The target was a DUF3197 domain-containing protein from the Terrabacteria group.

Target sequence: MELVGTRGAPRETLADLKDALKGLSFDQAVVTLVTDWQDQRKNARYAVFVRDGSRHILTMDAFGPRFGPEGDDALREMVEWFQARGVTHFYESVFPPSEYSGLFELDGAEATALLVATANPADPLLYIRRGYTSRM

Starting antibody Fv, with the heavy and light chains each numbered sequentially: VH: EVQLVQSGAEVKKPGESLKISCKGSGYNFLDPPVGWVRQMPGKGLEWMGIIFPIYDDTRYSPSFQGQVTISADKSITTAYLQWSSLKASDTAMYYCARLPPEGMTAYDYWGQGTLVTVSS VL: DIVMTQTPLSSPVTLGQPASISCRSSQSVEYSNGVTFLSWLQQRPGQPPRLLIYKVSNRYSGVPDRFSGSGAGTDFTLKISRVEAEDVGVYYCMQILYGRGTFGGGTKVEIK

Predicted complex (target, then binder):
Amino acid sequence: MELVGTRGAPRETLADLKDALKGLSFDQAVVTLVTDWQDQRKNARYAVFVRDGSRHILTMDAFGPRFGPEGDDALREMVEWFQARGVTHFYESVFPPSEYSGLFELDGAEATALLVATANPADPLLYIRRGYTSRM
Amino acid sequence: EVQLVQSGAEVKKPGESLKISCKGSGYNFLDPPVGWVRQMPGKGLEWMGIIFPIYDDTRYSPSFQGQVTISADKSITTAYLQWSSLKASDTAMYYCARLPPEGMTAYDYWGQGTLVTVSS
Amino acid sequence: DIVMTQTPLSSPVTLGQPASISCRSSQSVEYSNGVTFLSWLQQRPGQPPRLLIYKVSNRYSGVPDRFSGSGAGTDFTLKISRVEAEDVGVYYCMQILYGRGTFGGGTKVEIK
């Protein structure tokens, strides 16, 4: 498991993610948004888990409205960035706030098993449209 | 097509070493973990352990910890189950199975099995 | 380790009649977000096991709709609504929470 970025640092984490994904084939990429789903996403924090068959990349929690307008903007930009590269299927894994931070302390095998097993299909519009405008 | 192809049947004597193989094809071998399952003659299934090839991370059932070695060679997409010194009680059918990356809640593809017979 | 206990050990059934198999775990196999790591396998005579049901109630691809799974907490059930000759074999429940697996002891389904 490659951990990428810095907790609560949206811009830095997005840049680090893009750099880590250089040369990745997005045709085979699986993107899972990892959230605590606070206030039905209105106060949620996000990390992103990316699998391409040979690499597992997990960002620190730095995206979403929990981290202010900049965090919300970075979430939208990240999802749009993946869409522009051909990712069409997004997933979401939800964890209670009391257990969320513990995900980053698990070993890669435990974290992967848990993140994959809890993943549900997600509509990318949930992260692009209303989150951006409602947080500005 | 996803396939797990195991090495052939083995007839061994107590005290001998053995390494059996499970070759995955038709999928990205690194992503799904591979488990090993023992079935003694006329008995049920016993989970032995699992390897996460991408992490080189192996987990064992307490009953098998220290009794076998599970490993993988990523370059040839093959998982292994290995004994340093076989016992007559190791006589069983051994299956490999993959834990699919889409759910990781159940083994979806199984190898054909490798019969190991240990007798003096 | 989580212990999985199956009942009955043997289930002789008349063709076309239902069968019901119970599985009990020694502790919850549900993660705190509601995902339950419980599956059912079928092993026909002389064959490797095959997946029937995952996540309690989801039928795997190609599994007939006469197979159904249910349950919550520590108590789970596999049902065969109308047993056919091809359903003869041994059925196992399994958990794999955190990548560590445990099988139930198995239930043999056979035709009377």

All structures and all effects of sequence changes were computed predictions, not measurements.

The first mutant combined heavy F52->M with heavy D57->Y, and the predicted verdict was strongly detrimental. Both original CDR-H2 residues had rested against A109 in a target helix, with the aspartate close to the like charge of target D107. The mutant could not be placed reliably on the target, so no new contacts could be read. Any relief from removing the charge was apparently outweighed, perhaps by the loss of one ring or the bulk of the other.

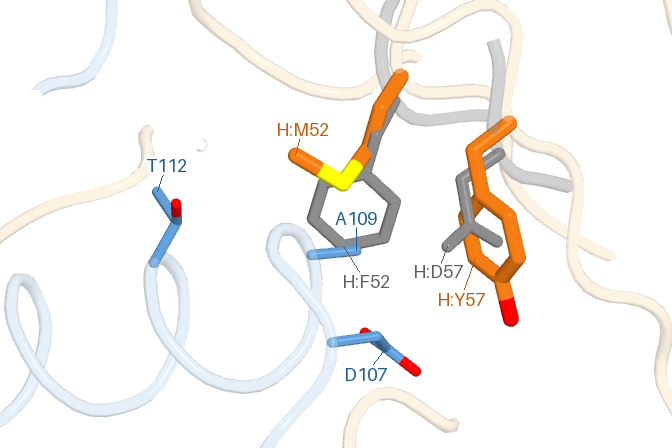
Heavy F52->M and D57->Y are overlaid on the starting pose near target D107, A109 and T112, with old side chains gray, new ones orange and target residues blue. Dashes in these pictures mark polar contacts in a single prediction; the text goes by what most predictions agree on, which may be fewer bonds.

The mutant carrying heavy R59->N and light Y31->V was expected to bind far less tightly than the start, still the current lead. Heavy R59 in CDR-H2 had formed salt bridges with target D107 and E110, while light Y31 in CDR-L1 had lain against target F95 and L114. No dependable pose emerged. Asparagine lacks the positive charge and valine the broad ring, so either swap could have been costly.

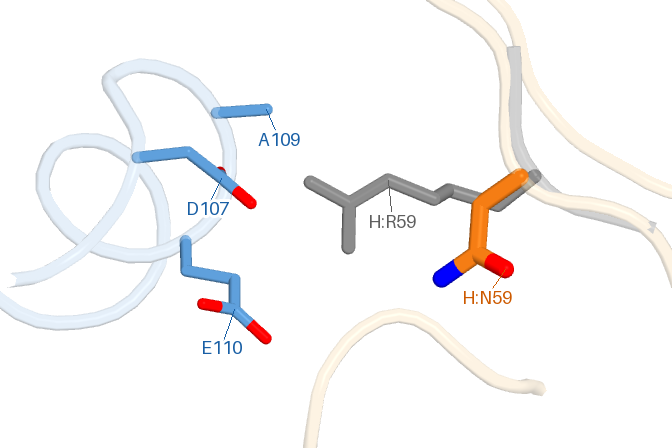
Heavy R59->N is overlaid on the starting pose beside target D107, A109 and E110.

Heavy F52->R with light S32->T, modelled against the target, gave a large loss in affinity. The phenylalanine had touched target A109, and the CDR-L1 serine had hydrogen-bonded to target E99. The new arrangement was too uncertain to inspect. Placing a charge against a nonpolar patch seemed the harsher change, although threonine's extra methyl could also have interfered.

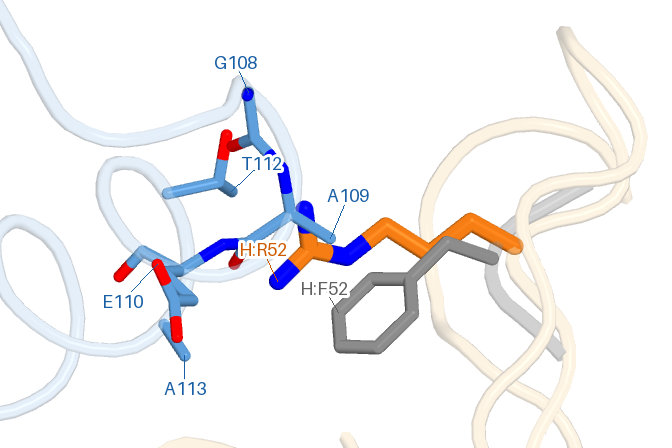
Heavy F52->R is set on the starting pose near target A109, T112 and A113.

Heavy G103->S with light Y98->L appeared beneficial to predicted binding, and this mutant became the current lead. In CDR-H3, the glycine had only grazed target V116 and A117, whereas the serine made a backbone-to-backbone hydrogen bond with A117. Because that bond did not use the side chain, serine may have helped by settling a flexible loop. In CDR-L3, the tyrosine's contact with target L114 gave way to a leucine contact with target E110. Both swaps were carried forward, their separate contributions unknown.

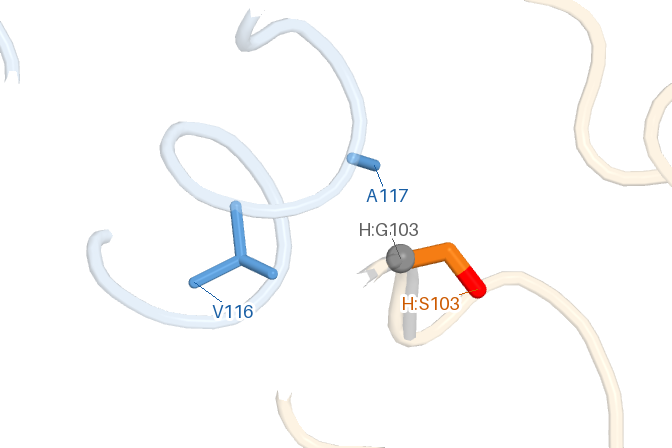
Heavy G103->S is shown beside target V116 and A117.

Once heavy I54->T and heavy Y55->F were in the sequence, predicted affinity was lower than the current lead's. In CDR-H2, the isoleucine had spanned target S54, R55 and H56, but the smaller threonine reached only H56. Phenylalanine kept the tyrosine's packing on target M1, H56, G108 and A109 and also touched T112, yet without a hydroxyl it lost the hydrogen bonds to H56 and T112. CDR-H1 changed partners too: heavy N28 and L30 left target G53 and S54, while heavy F29 met target Q28 and heavy L30 met target R51.

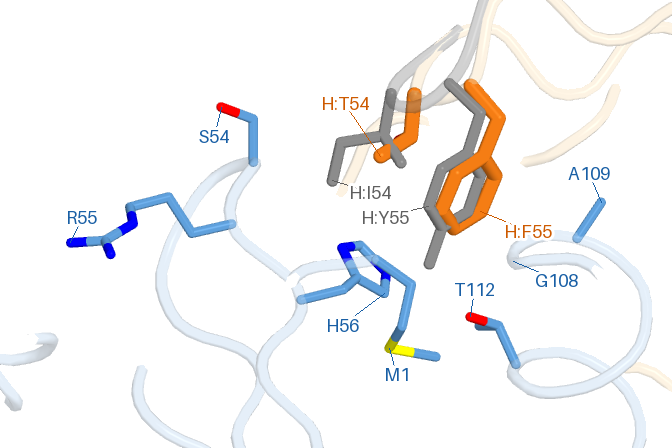
Heavy I54->T and Y55->F are shown with target residues including S54, R55, H56 and T112.

Light S32->P with light K55->Y: predicted binding deteriorated sharply against the current lead. The serine had hydrogen-bonded to target E99, and the CDR-L2 lysine to the backbone of target A117. No trustworthy placement was found. Proline cannot donate a hydrogen bond and constrains its loop, and tyrosine is a poor copy of lysine's flexible, charged arm, so both links were plausibly at risk.

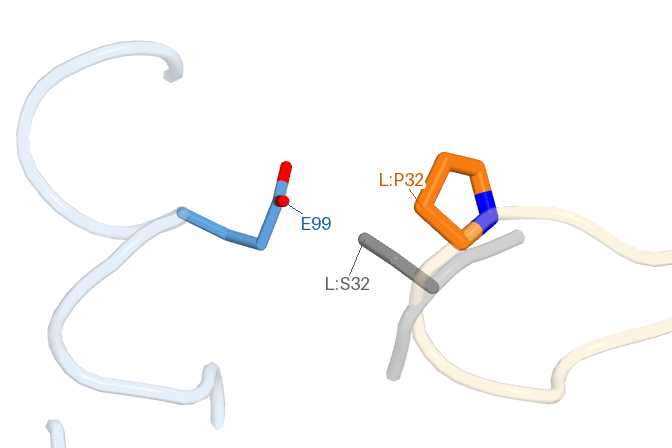
Light S32->P is overlaid on the current lead's pose next to target E99.

For heavy Y55->F with light L98->H, the computed verdict was strongly detrimental. The first swap again removed the hydroxyl suited to bonding with target H56 and T112, and the second put a polar ring where leucine had leaned on target E110. Unlike the earlier mutant with heavy F55, this one had no well-defined binding position. That hinted at an added cost from the histidine, without isolating it.

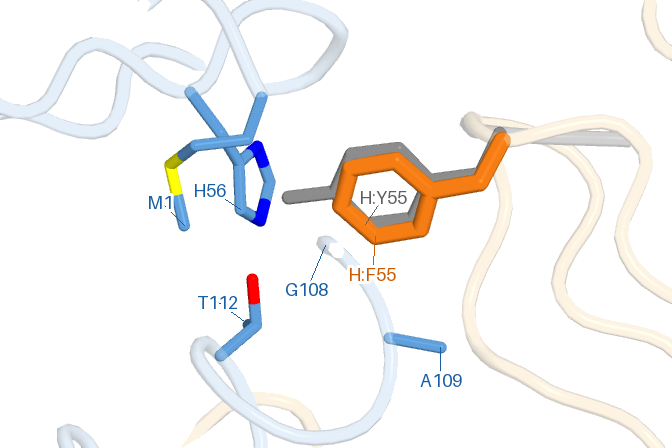
Heavy Y55->F is shown among target M1, H56, G108, A109 and T112.

The mutant with heavy R59->Q and heavy S103->Y was predicted to bind less tightly than the current lead. Arginine had bridged target D107 and E110, but the neutral glutamine found no lasting partner. The tyrosine merely brushed target V116 and A117, and the backbone hydrogen bond that serine had made with A117 was gone. Each swap thus gave up a polar link, and either or both could have accounted for the decline.

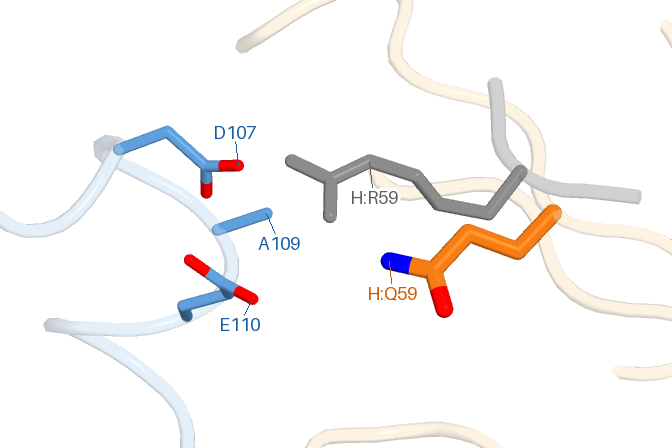
Heavy R59->Q is shown beside target D107, A109 and E110.

Heavy D31->F with heavy P101->L, modelled against the target, produced a large loss in affinity. The CDR-H1 aspartate had made a salt bridge with target R51, hydrogen-bonded to H56 and touched G53, while the CDR-H3 proline's backbone had bonded to the same arginine. The mutant's pose was unresolved. Phenylalanine could supply neither polar interaction of the aspartate, and replacing proline may have loosened the backbone facing target R51.

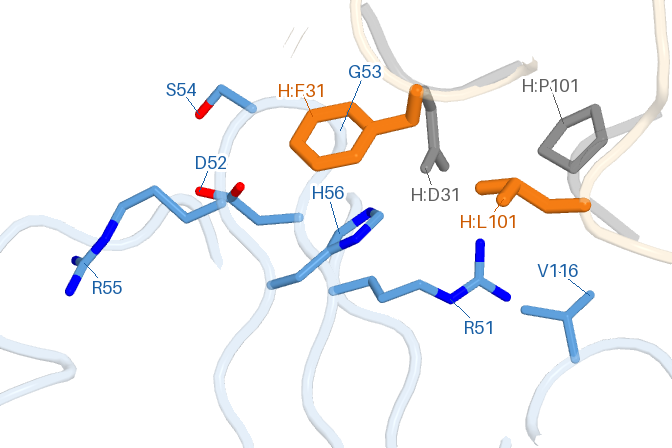
Heavy D31->F and P101->L are overlaid on the current lead's pose near target R51, G53, H56 and V116.

Heavy I54->Y with light I96->L appeared highly detrimental to predicted binding. Heavy I54 had fitted against target S54, R55 and H56, where a loop ran into a strand, whereas light I96 in CDR-L3 had no consistent contact with the target. No reliable complex was obtained. Tyrosine may have been too large for the space that isoleucine filled, though the light-chain swap could have acted indirectly by reshaping its loop.

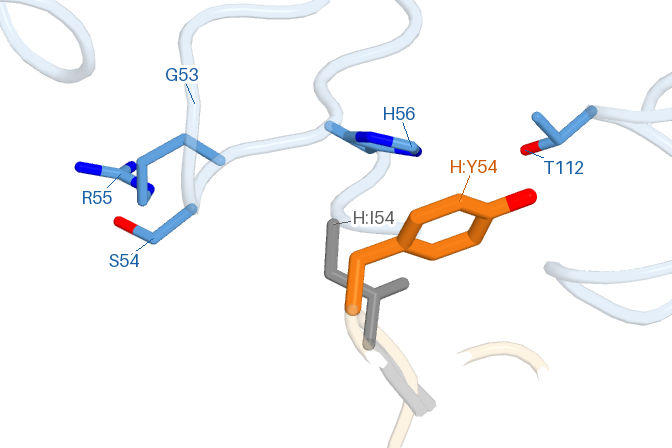
Heavy I54->Y is shown near target S54, R55 and H56.

With heavy M104->V and light K55->V in place, computed affinity was far lower than the current lead's. The CDR-H3 methionine had stretched along T112, A113 and V116 on the target helix, and the lysine had reached the backbone of neighbouring target A117. The prediction did not settle on a pose. Short, branched valine probably could not cover the methionine's stretch of helix, and it had no side-chain donor to replace the lysine's.

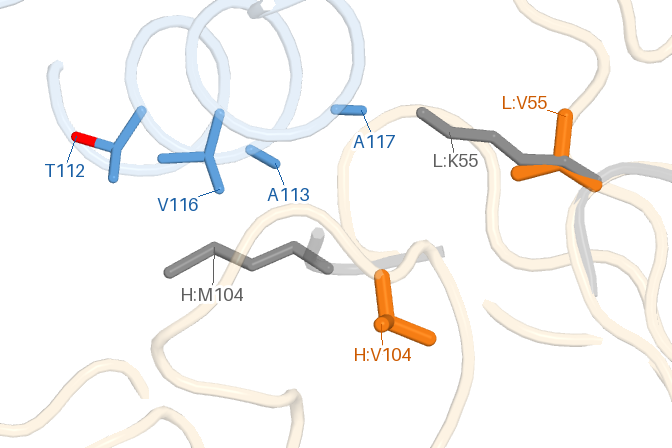
Heavy M104->V and light K55->V are set on the current lead's pose beside target T112, A113, V116 and A117.

Heavy Y55->F with heavy D57->S: predicted binding weakened relative to the current lead. As before, phenylalanine preserved the ring's packing but lost the hydrogen bonds to target H56 and T112. Serine removed the negative charge near target D107 and kept only a faint contact with A109. Heavy N28 and L30 also let go of target G53 and S54. All three mutants so far with heavy F55 had fallen behind, each with a different companion swap, which suggested that the tyrosine's hydroxyl mattered.

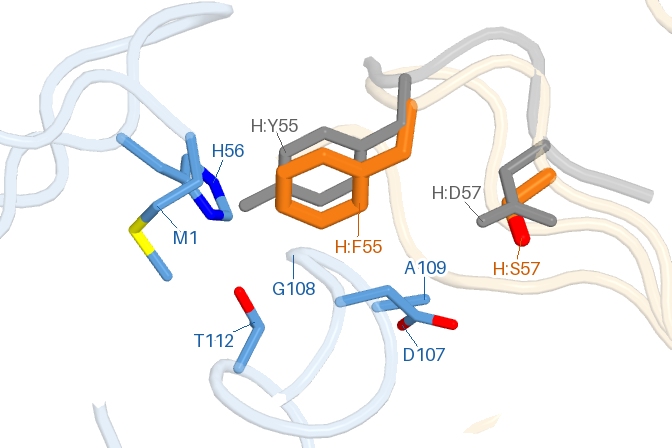
Heavy Y55->F and D57->S are shown with target residues including H56, D107, A109 and T112.

For light Y31->L with light S32->K, the predicted verdict was strongly detrimental. These CDR-L1 neighbours had divided the work, the tyrosine covering target F95 and L114 and the serine bonding to target E99. The mutant's placement was too doubtful to yield contacts. Lysine might in principle have paired with the glutamate, but its length may not have suited a spot that serine already bridged. Leucine, though hydrophobic, lacked the tyrosine's flat face.

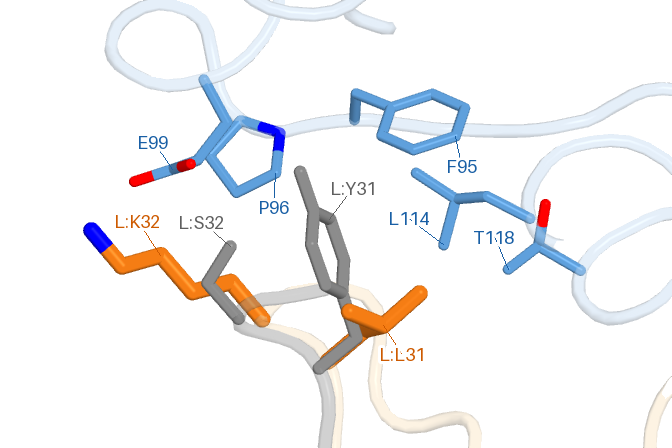
Light Y31->L and S32->K are overlaid on the current lead's pose near target F95, E99 and L114.

The mutant carrying heavy E102->Y and light Y31->S was expected to bind much less tightly than the current lead. The CDR-H3 glutamate had only skimmed target V116, so its contacts offered little explanation, and the mutant had no credible pose. Serine was probably too small to cover target F95 and L114 as the light-chain tyrosine had. Valine, leucine and serine at light 31 had now each accompanied a large predicted loss, pointing to a need for the ring, although none had been tried alone.

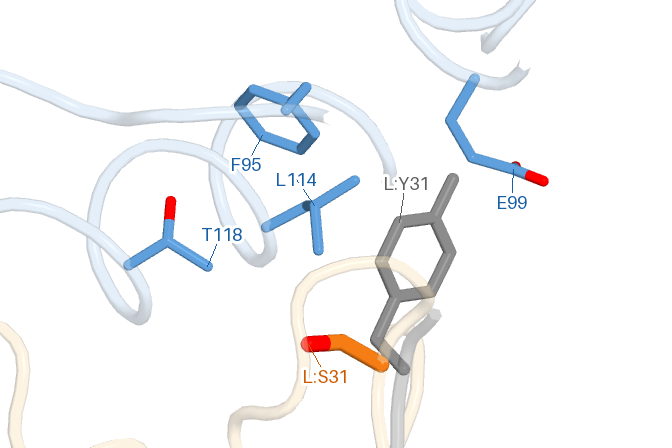
Light Y31->S is set on the current lead's pose near target F95, E99, L114 and T118.

Heavy D57->V with heavy M104->F, modelled against the target, showed a loss in affinity. Valine removed the like charge beside target D107 but hardly reached A109. Phenylalanine lay against the same target residues as methionine had, T112, A113 and V116. Elsewhere, light L98 gained a contact with target L114, while heavy N28 and L30 parted from target G53 and S54. The stiffer ring may have shifted the antibody enough to loosen that CDR-H1 edge, but the contacts did not show which swap was responsible.

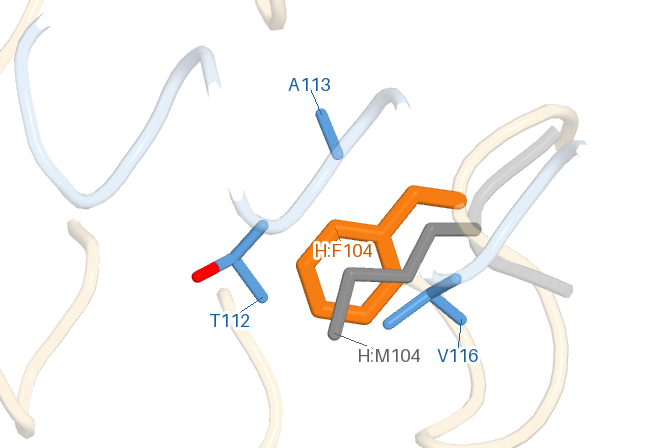
Heavy M104->F is shown against target T112, A113 and V116.

Heavy D57->S with light G99->L appeared highly beneficial to predicted binding, and both swaps were carried forward as the current lead. In CDR-L3, the glycine had scarcely met target A113, whereas leucine packed against both A109 and A113. These small alanines, a helical turn apart, plausibly left room for a larger nonpolar side chain. The serine made little contact with target A109 but removed the like charge near D107. Heavy F52 also gained packing on target H56 and T112, and light V35 on target A117. The same serine had accompanied a predicted loss when paired with heavy F55, so it did not guarantee a gain, and neither swap here could be credited alone.

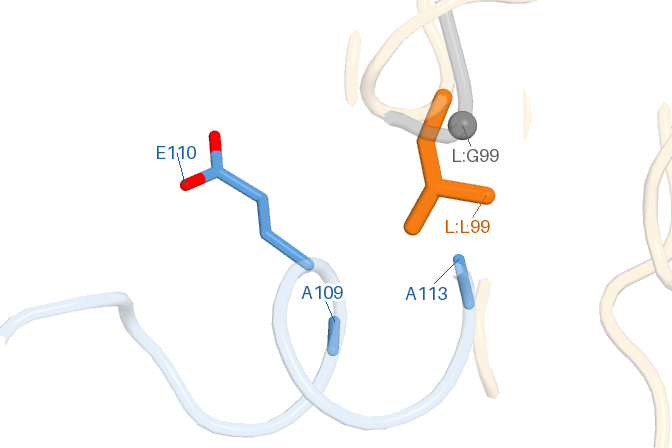
Light G99->L is shown beside target A109, E110 and A113.

Once heavy F52->D and heavy P100->H were in the sequence, predicted affinity was lower than the current lead's. The phenylalanine had by then been resting on target H56, A109 and T112, and aspartate retained only A109. Neither proline nor histidine at heavy 100, in CDR-H3, held a steady contact with the target. Heavy R59 gained packing on target E110, but heavy N28 and D31 lost their hydrogen bonds to target G53 and H56, respectively, and heavy I54 left target R55. Loss of the ring was the more direct explanation, although the histidine might have disturbed its loop.

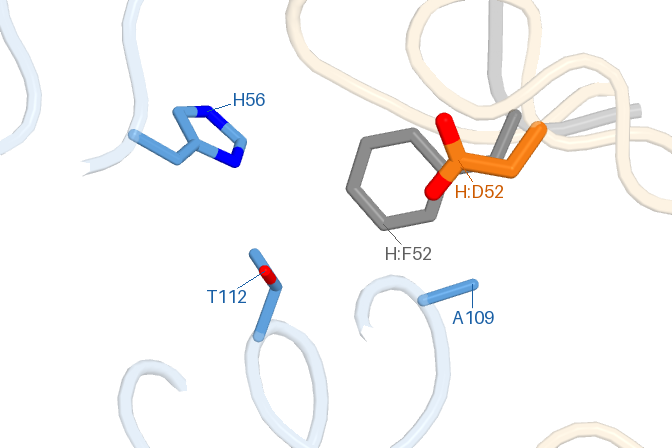
Heavy F52->D is shown near target H56, A109 and T112.

The best design overall carried heavy D57->S, heavy G103->S, light Y98->L and light G99->L. It was predicted to bind far better than the start, and its interface was modelled with moderate confidence.

Final sequence: VH: EVQLVQSGAEVKKPGESLKISCKGSGYNFLDPPVGWVRQMPGKGLEWMGIIFPIYDSTRYSPSFQGQVTISADKSITTAYLQWSSLKASDTAMYYCARLPPESMTAYDYWGQGTLVTVSS VL: DIVMTQTPLSSPVTLGQPASISCRSSQSVEYSNGVTFLSWLQQRPGQPPRLLIYKVSNRYSGVPDRFSGSGAGTDFTLKISRVEAEDVGVYYCMQILLLRGTFGGGTKVEIK

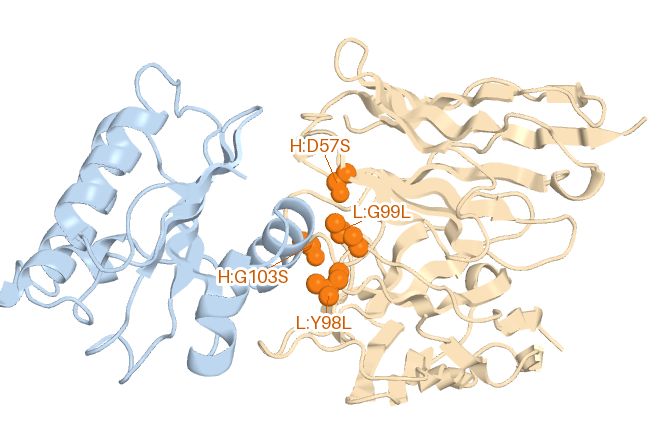
The whole final complex is shown with the target pale blue, the antibody pale orange and the side chains that differ from the start as orange spheres.

Taken together, the predictions favored a binder that covered the target helix from A109 to A117 with nonpolar side chains, though paired swaps left each single-position preference an inference. That meant an aromatic ring at heavy 52, a long, flexible methionine at heavy 104, leucines at light 98 and 99, and tyrosine at light 31 against target L114. Beside the helix, isoleucine at heavy 54 suited target S54 to H56.

Around this packing, the predictions favored matched polar partners: aspartate at heavy 31 for target R51 and H56, the tyrosine hydroxyl at heavy 55 for target H56 and T112, arginine at heavy 59 for target D107 and E110, and serine at light 32 for target E99. The backbone of target A117 was held by light K55 and by the backbone of heavy S103, and the best design had a small, neutral residue at heavy 57, near target D107. Predicted binding suffered in mutants that replaced the rings at heavy 52 or light 31, removed the hydroxyl at heavy 55, neutralized heavy 31, heavy 59 or light 55, or put smaller or bulkier side chains at heavy 54 or 104.